User: How does a small binder grip a helical surface where greasy side chains lie among charged ones? The target is an HTH tetR-type domain-containing protein.

Target sequence: MTDSPRGAARTEAIMRATLELGAEIGYAKLSIEAIAARAGAGKHTVYRRWPSKGALLMDSLLHLHRSSLDYPDTGDIVADLRTQIHAAVDLLGNPPFGPLYRALIGEAQHDPALAEALNERFIAPQTEMTLARLRTARDQGLLSPSLDLDLAMAVLSGPLYFRFLITREPLTHEYVDRLLQSLFDGMGAR

Starting minibinder: DFDFDRDFDDDNFFDDFLDFADYVRRRYSPEIAEIITGAALYAAMTGNFRRFLRLFASRGFRRFFR

Folding the sequences together gives this model.
């Protein structure tokens, strides 16, 4: 679980090189060899930890953006979700995260093990975190006791992914606020 | 028109999803159609397409969109 201090610094350097080089040349041209060279690391050191560039990219995105994914819990579920989703669209809508995450999703379509890992390590935990917050708000009387949380997730998350992956229309805070208004005005205790 | 009483298959949703997407494109403003379509696709990919379409056909849907 925990690297030694020297191993942690090396791991950090490799992941930073991955995002920097990915931003410079794009996912398609990215290679383990180029990443290792940029990081000042041996190729075998990288392969020992990550079986593919997709796996390395996934770890790099999740690790180096972890603070942007560590959302506040102030007890105000509307404000907390707004902060969470605003932060999410800032990541999705901007380099280096957005384009590289989109490329990772594309790679996952050709790599079932990567797809499973991406779901287990990122998508499912993020979904469960949001569902747990919505469930807590419902228990506190802030949301309708009859709220179907799976369908609420579809209404909240679906349009964002549709823009991100399909239409490529801008992911804006205004769009998020409209989605949240629909959720809490239509599904809330208010 | 779209048949909401169709026997939808959550494991083989793609053609039904395309029919639904076309239905909403013709009925709603571009932005609202995009929101409905995105929600429907997410529901379909998470095994909730049939449940989403029942919600959409009910009065509850009207509360979420203008």
């Amino acid at each position: 679980m925990t690297d030694s201090p020297r191993g942690a610094a090396r791991t950090e350097a490799i992941m930073r090189a991955t995002l920097e080089l990915g931003a410079e040349i794009g996912y398609a041209k990215l290679s383990i060899e180029a990443i290792a060279a940029r990081a000042g690391a041996g190729k075998h050191t990288v392969y020992r930890r990550w079986p593919s560039k997709g796996a390395l990219l996934m770890d790099s995105l999740l690790h180096l953006h972890r603070s942007s994914l560590d959302y506040p819990d102030t007890g105000d579920i509307v404000a907390d979700l707004r902060t969470q989703i605003h932060a999410a669209v800032d990541l999705l809508g901007n380099p280096p995260f957005g384009p590289l995450y989109r490329a990772l999703i594309g790679e996952a379509q050709h790599d079932p093990a990567l797809a499973e890992a991406l779901n287990e390590r990122f998508i499912a935990p993020q979904t469960e975190m949001t569902l747990a917050r919505l469930r807590t708000a419902r228990d506190q009387g802030l949301l309708s006791p009859s709220l179907d949380l799976d369908l609420a997730m579809a209404v909240l998350s679906g349009p964002l992914y549709f823009r991100f992956l399909i239409t490529r229309e801008p992911l804006t805070h205004e769009y998020v606020d409209r989605l949240l208004q629909s959720l809490f005005d239509g599904m809330g205790a208010r | 028109d779209f048949d909401f009483d169709r026997d939808f298959d959550d494991d083989n949703f793609f053609d039904d999803f395309l029919d639904f997407a076309d239905y909403v494109r013709r009925r709603y403003s571009p932005e609202i159609a995009e929101i409905i379509t995105g929600a429907a696709l997410y529901a379909a990919m998470t095994g909730n397409f049939r449940r989403f379409l029942r919600l959409f056909a009910s009065r509850g849907f009207r509360r979420f969109f203008r």

Expert: It has to cover the greasy parts without crowding them or burying an unpaired charge. All structures and outcomes here are computed predictions, untested by experiment.

User: One candidate changes the binder's G to N at position 38, F to Y at 52 and F to T at 64. G38 grazes target G158, P159 and F162, F52 grazes target L151, and F64 rests on target S182, G186 and M187. Does the modelled complex tighten or loosen?

Expert: It loosens greatly, with no reliable placement. Each substitution adds polarity near greasy surface, a possible cause. The start remains the running best.

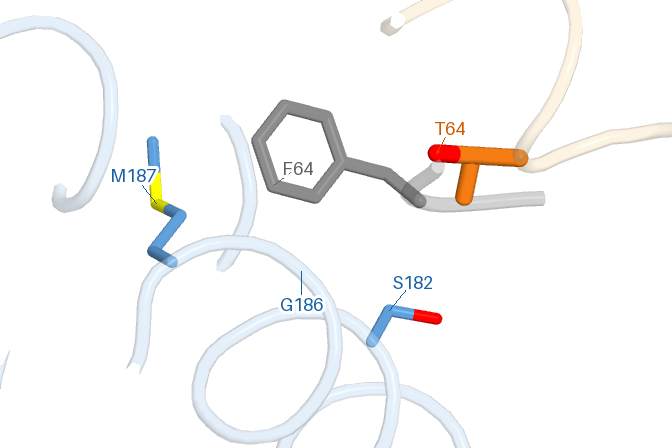
F to T at position 64 near target S182, G186 and M187, overlaid on the earlier pose (old side chain gray, new orange, target blue). Each close-up shows one of several predicted models, with close polar atoms joined by dashes; only those that persist from model to model count as bonds in the text.

User: Is I to V at 35, with F to H at 64, expected to increase affinity? Binder I35 lies against target P159, Y175 and L179.

Expert: No, a decrease is expected, and the pose is uncertain. Both substitutions probably give up hydrophobic coverage.

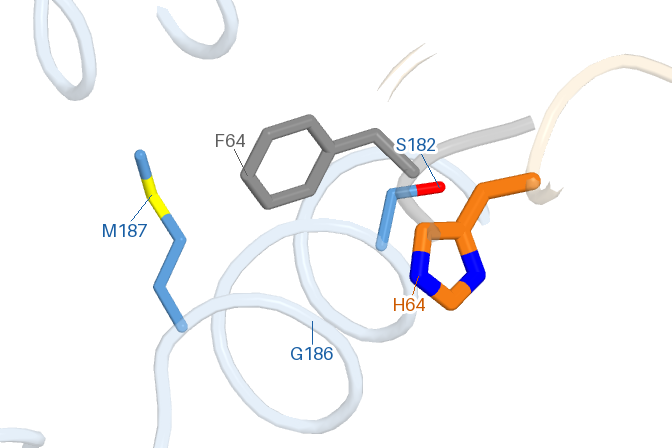
F to H at position 64 near target S182, G186 and M187, overlaid on the earlier pose.

User: Should G to E at 38, Y to F at 42 and F to L at 64 be avoided? Binder Y42 covers target M153, A154, S157 and G158.

Expert: Together, yes: predicted binding drops sharply, leaving no dependable pose. A carboxylate at 38 may be costly to bury, though it isn't isolated.

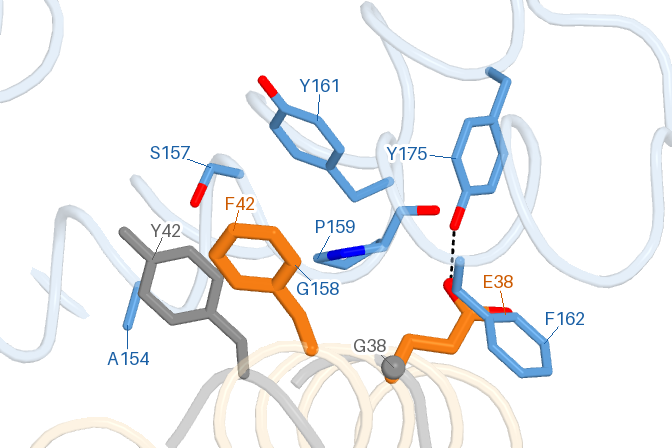
Y to F at position 42 and G to E at 38, with target A154, S157, G158 and F162.

User: Would you expect D to R at 19, V to L at 24 and G to S at 38 to destabilise the complex? Binder D19 and V24 have no regular target contact.

Expert: Yes, it is likely much destabilised, with no settled arrangement. The contacts don't explain why.

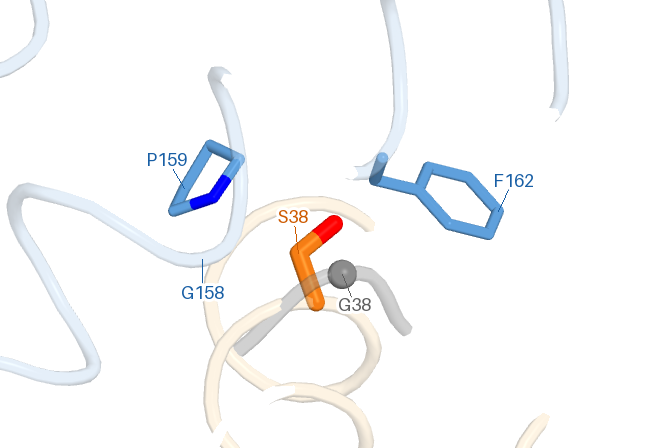
G to S at position 38, with target G158, P159 and F162.

User: F to I at 64 alone, removing the ring beside target S182, G186 and M187, would impair recognition. True?

Expert: Not true; predicted recognition stays about steady. Isoleucine meets the same residues, so aromaticity seems unnecessary. The start is retained.

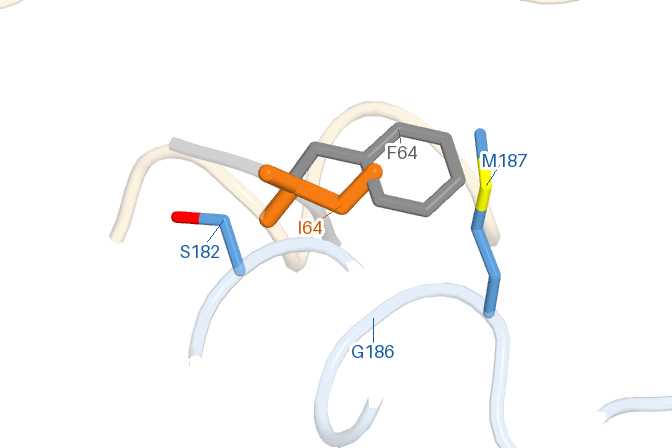
F to I at position 64, with target S182, G186 and M187.

User: Take E to R at 34, A to D at 43 and R to K at 63. Binder E34 salt-bridges target R163, hydrogen-bonds to T167 and leans on F162. Binder A43 and R63 brush target A154 and G186 respectively. Tighter or looser?

Expert: Far looser in the model, with no credible docking. Arginine facing target R163 plausibly turns attraction into repulsion, though the new aspartate may also hurt.

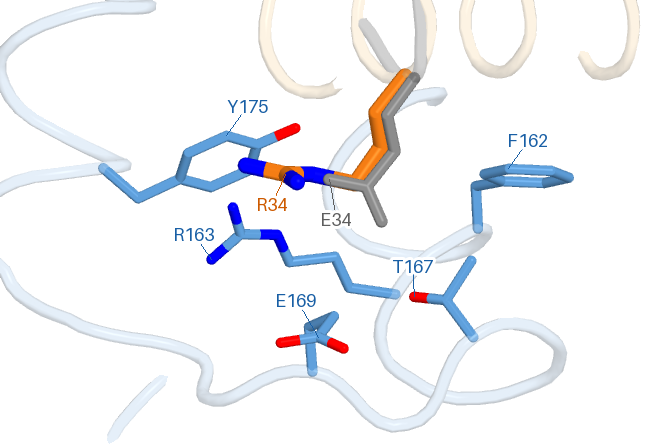
E to R at position 34 near target F162, R163 and T167, overlaid on the earlier pose.

User: Is L to A at 55 expected to increase affinity? That binder leucine presses against target L151.

Expert: Yes, an increase is expected, making this the running best. Alanine only skims L151, but binder F52 now settles against that residue, and binder E31 against target R178. The smaller side chain may let the binder seat better.

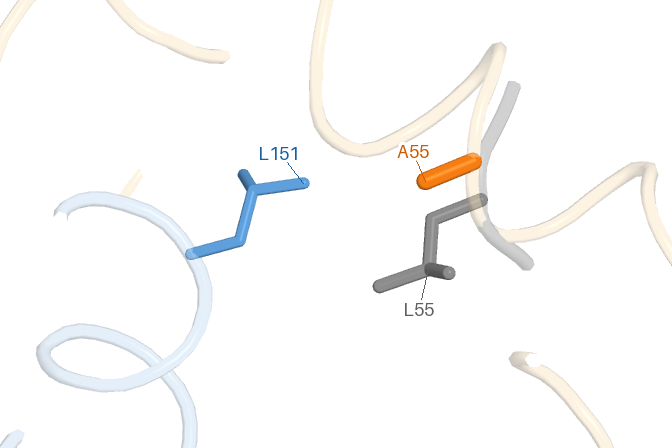
L to A at position 55, with target L151.

User: Should L to W at 41, with F to I at 64, be avoided? Binder L41 touches target F162, and F64 now touches target V155 and S182.

Expert: No, predicted binding rises greatly, and both are carried forward. W41 spans target Y161, F162 and I166, while I64 meets target L151 and V155. The broad indole probably contributes most, since isoleucine at 64 is neutral in the starting design, but tryptophan isn't tested alone.

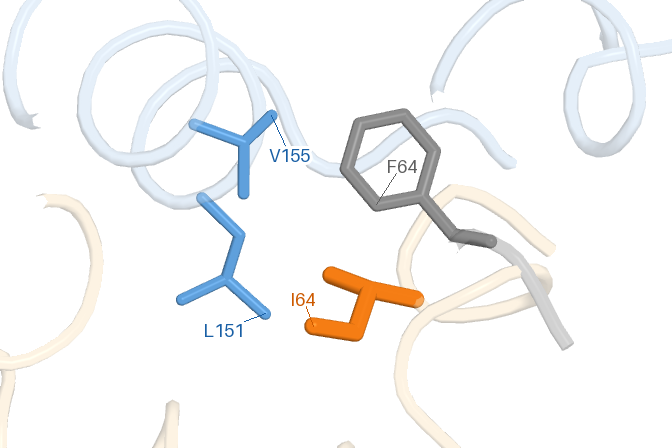
F to I at position 64 near target L151 and V155, with the old binder overlaid on the new pose.

User: Would F to S at 61 destabilise the complex? This binder loop residue sits on target L183.

Expert: Yes, it is likely destabilised. Serine keeps no lasting contact, the binder shifts, and its I64 leaves target V155. The ring seems to anchor the loop.

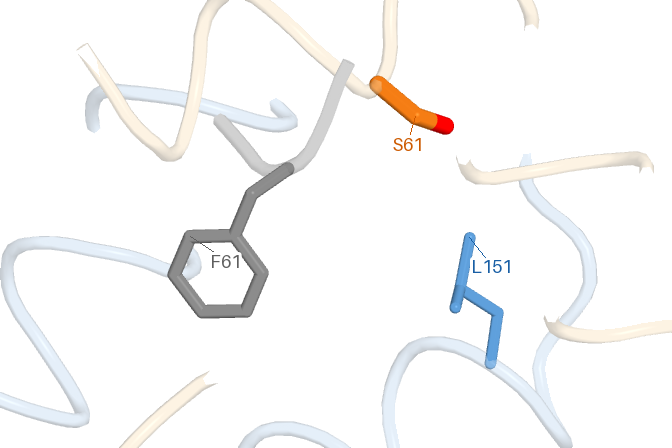
F to S at position 61 near target L151, with the old binder overlaid on the new pose.

User: Combining I to Y at 35, A to F at 39 and F to Y at 65 would impair recognition. True? Binder I35 touches target Y175 and L179, A39 touches V155, and F65 touches A152, V155 and L183.

Expert: True, predicted recognition is severely impaired, with no trustworthy pose. All three side chains grow, so crowding is a reasonable guess.

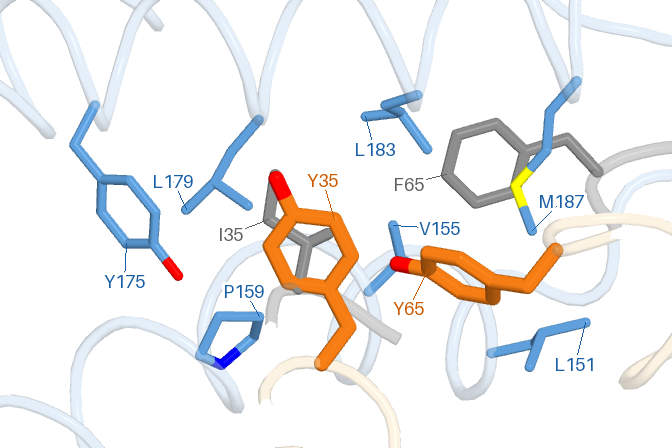
I to Y at position 35 and F to Y at 65, with target V155, Y175, L179 and L183.

User: What about D to S at 9, G to S at 38 and W to L at 41? Binder D9 is free of the target, G38 grazes target G158, P159 and F162, and W41 covers Y161, F162 and I166. Tighter or looser?

Expert: Looser, in the model. S38 meets target F162, but L41 no longer reaches Y161 or I166. That lost coverage is the likeliest cause, amid several other contact changes.

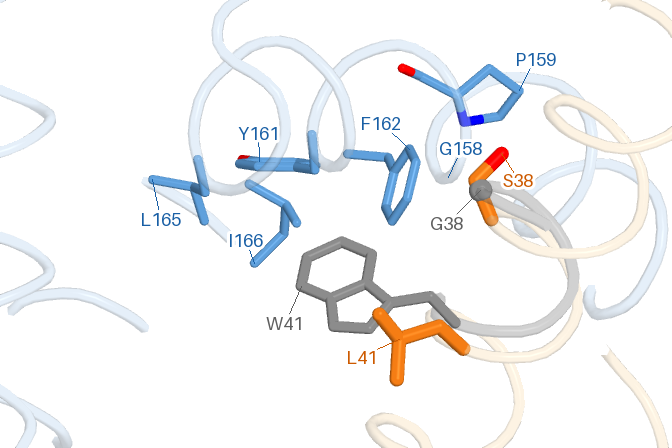
W to L at position 41 and G to S at 38, with target Y161, F162 and I166.

User: Are R to A at 51, I to V at 64 and R to K at 66 expected to increase affinity? Binder R51 salt-bridges target D148 and D150, I64 contacts L151 and V155, and R66 brushes G186.

Expert: No, little change is expected, so the running best stands. The salt bridges vanish, and V64 and K66 touch only lightly. Compensation may come from binder Y28 reaching target G188 and A189, and binder I32 reaching target M187.

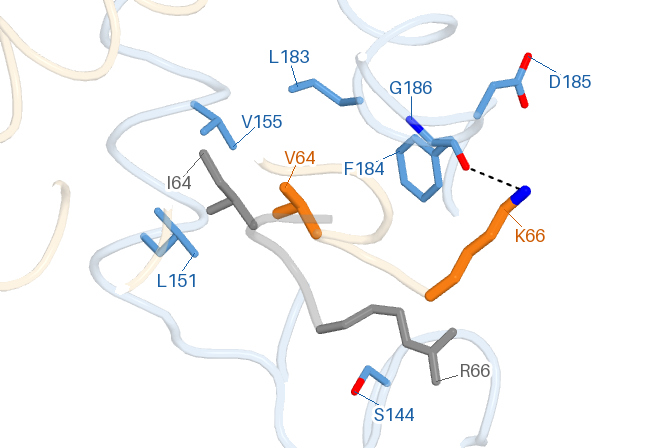
I to V at position 64 and R to K at 66, with target S144, V155, L183 and F184.

User: Should L to R at 18, G to S at 38 and T to N at 46 be avoided? Of these binder residues, only G38 reaches the target, lightly.

Expert: No, they boost predicted binding and join the running best. S38 nestles against target F162, and binder A39 and F52 gain target A154, though some other contacts lapse. R18 and N46 make no stable target contact. Serine may fill a small gap, but it also appears in losing candidates, so credit is uncertain.

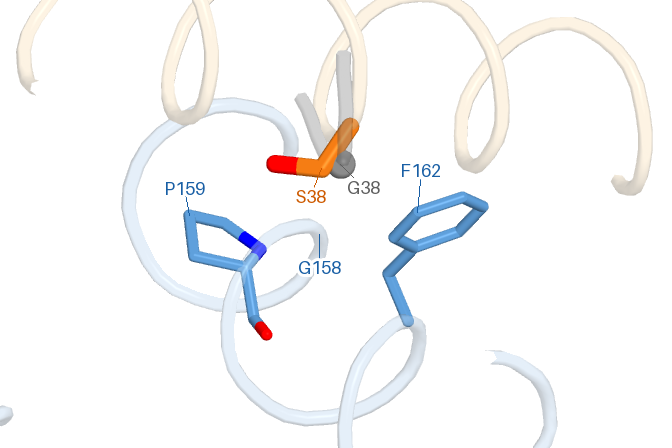
G to S at position 38, with target G158, P159 and F162.

User: Would W to L at 41, with A to L at 55, destabilise the complex? Binder W41 covers target Y161, F162 and I166, and A55 now rests on L151.

Expert: Yes, probably severely; no convincing pose remains. This fits a preference for breadth at 41 and little bulk at 55.

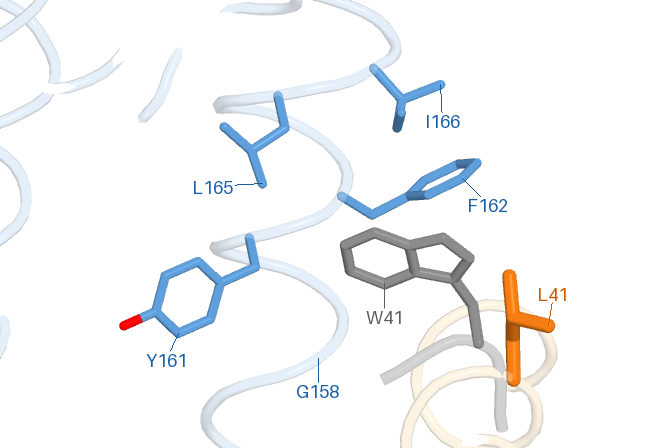
W to L at position 41, with target Y161, F162 and I166.

User: Y to F at 42 alone would impair recognition. True? The binder's tyrosine lies along target A154, S157 and G158.

Expert: True, predicted recognition is greatly impaired. Phenylalanine keeps those neighbours and adds target M153, but the binder shifts: its W41 loses I166, F52 loses A154 and A55 loses L151. The hydroxyl evidently matters, though no hydrogen bond to the target appears to explain it.

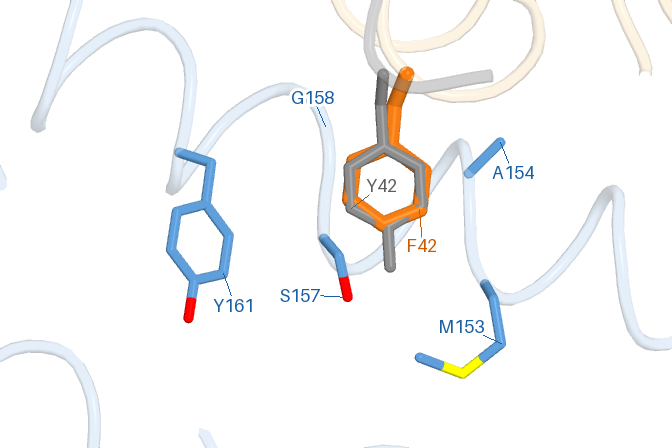
Y to F at position 42, with target M153, A154, S157 and G158.

User: Do S to L at 38 and A to R at 39 tighten or loosen the complex? Binder S38 adjoins target F162, and A39 adjoins A154 and V155.

Expert: They loosen the modelled complex drastically, leaving its placement unresolved. Long side chains probably cannot fit where the helices approach so closely.

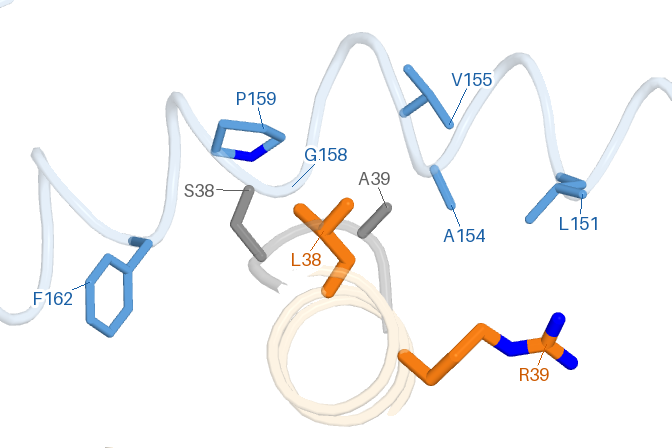
S to L at position 38 and A to R at 39, with target A154, V155 and F162.

User: Which design comes out best, and what does this target want?

Expert: The best carries R18, S38, W41, N46, A55 and I64. It is predicted to bind far better than the start, with a confidently modelled interface.

Final sequence: DFDFDRDFDDDNFFDDFRDFADYVRRRYSPEIAEIITSAAWYAAMNGNFRRFLRAFASRGFRRIFR

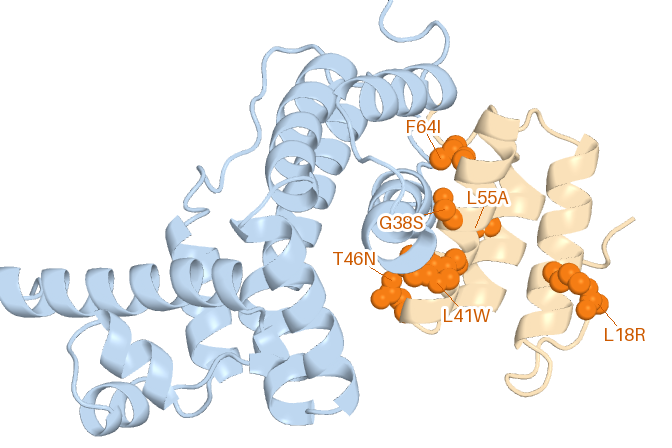
The final complex, with the target pale blue, the binder pale orange and side chains that differ from the start as orange spheres.

The predictions favor a binder helix with tryptophan at 41 across target Y161, F162 and I166, tyrosine at 42 beside S157 and G158, and isoleucine at 35 on P159 and L179. Small residues suit 38 and 39, as alanine suits 55 opposite target L151.

In the binder's loop, they favor hydrophobic side chains: F61 on target L183, I64 on L151 and V155, and F65 among L147, V155, L183 and F184. Binder E31 and E34 pair with target R178 and R163, while the salt bridges from binder R51 look replaceable.

The predictions argue against removing the hydroxyl at 42 or the ring at 61, or restoring leucine at 55. Less firmly, since these come only in combinations, they discourage shrinking 41, bulk or charge at 38 and 39, and a positive charge at 34.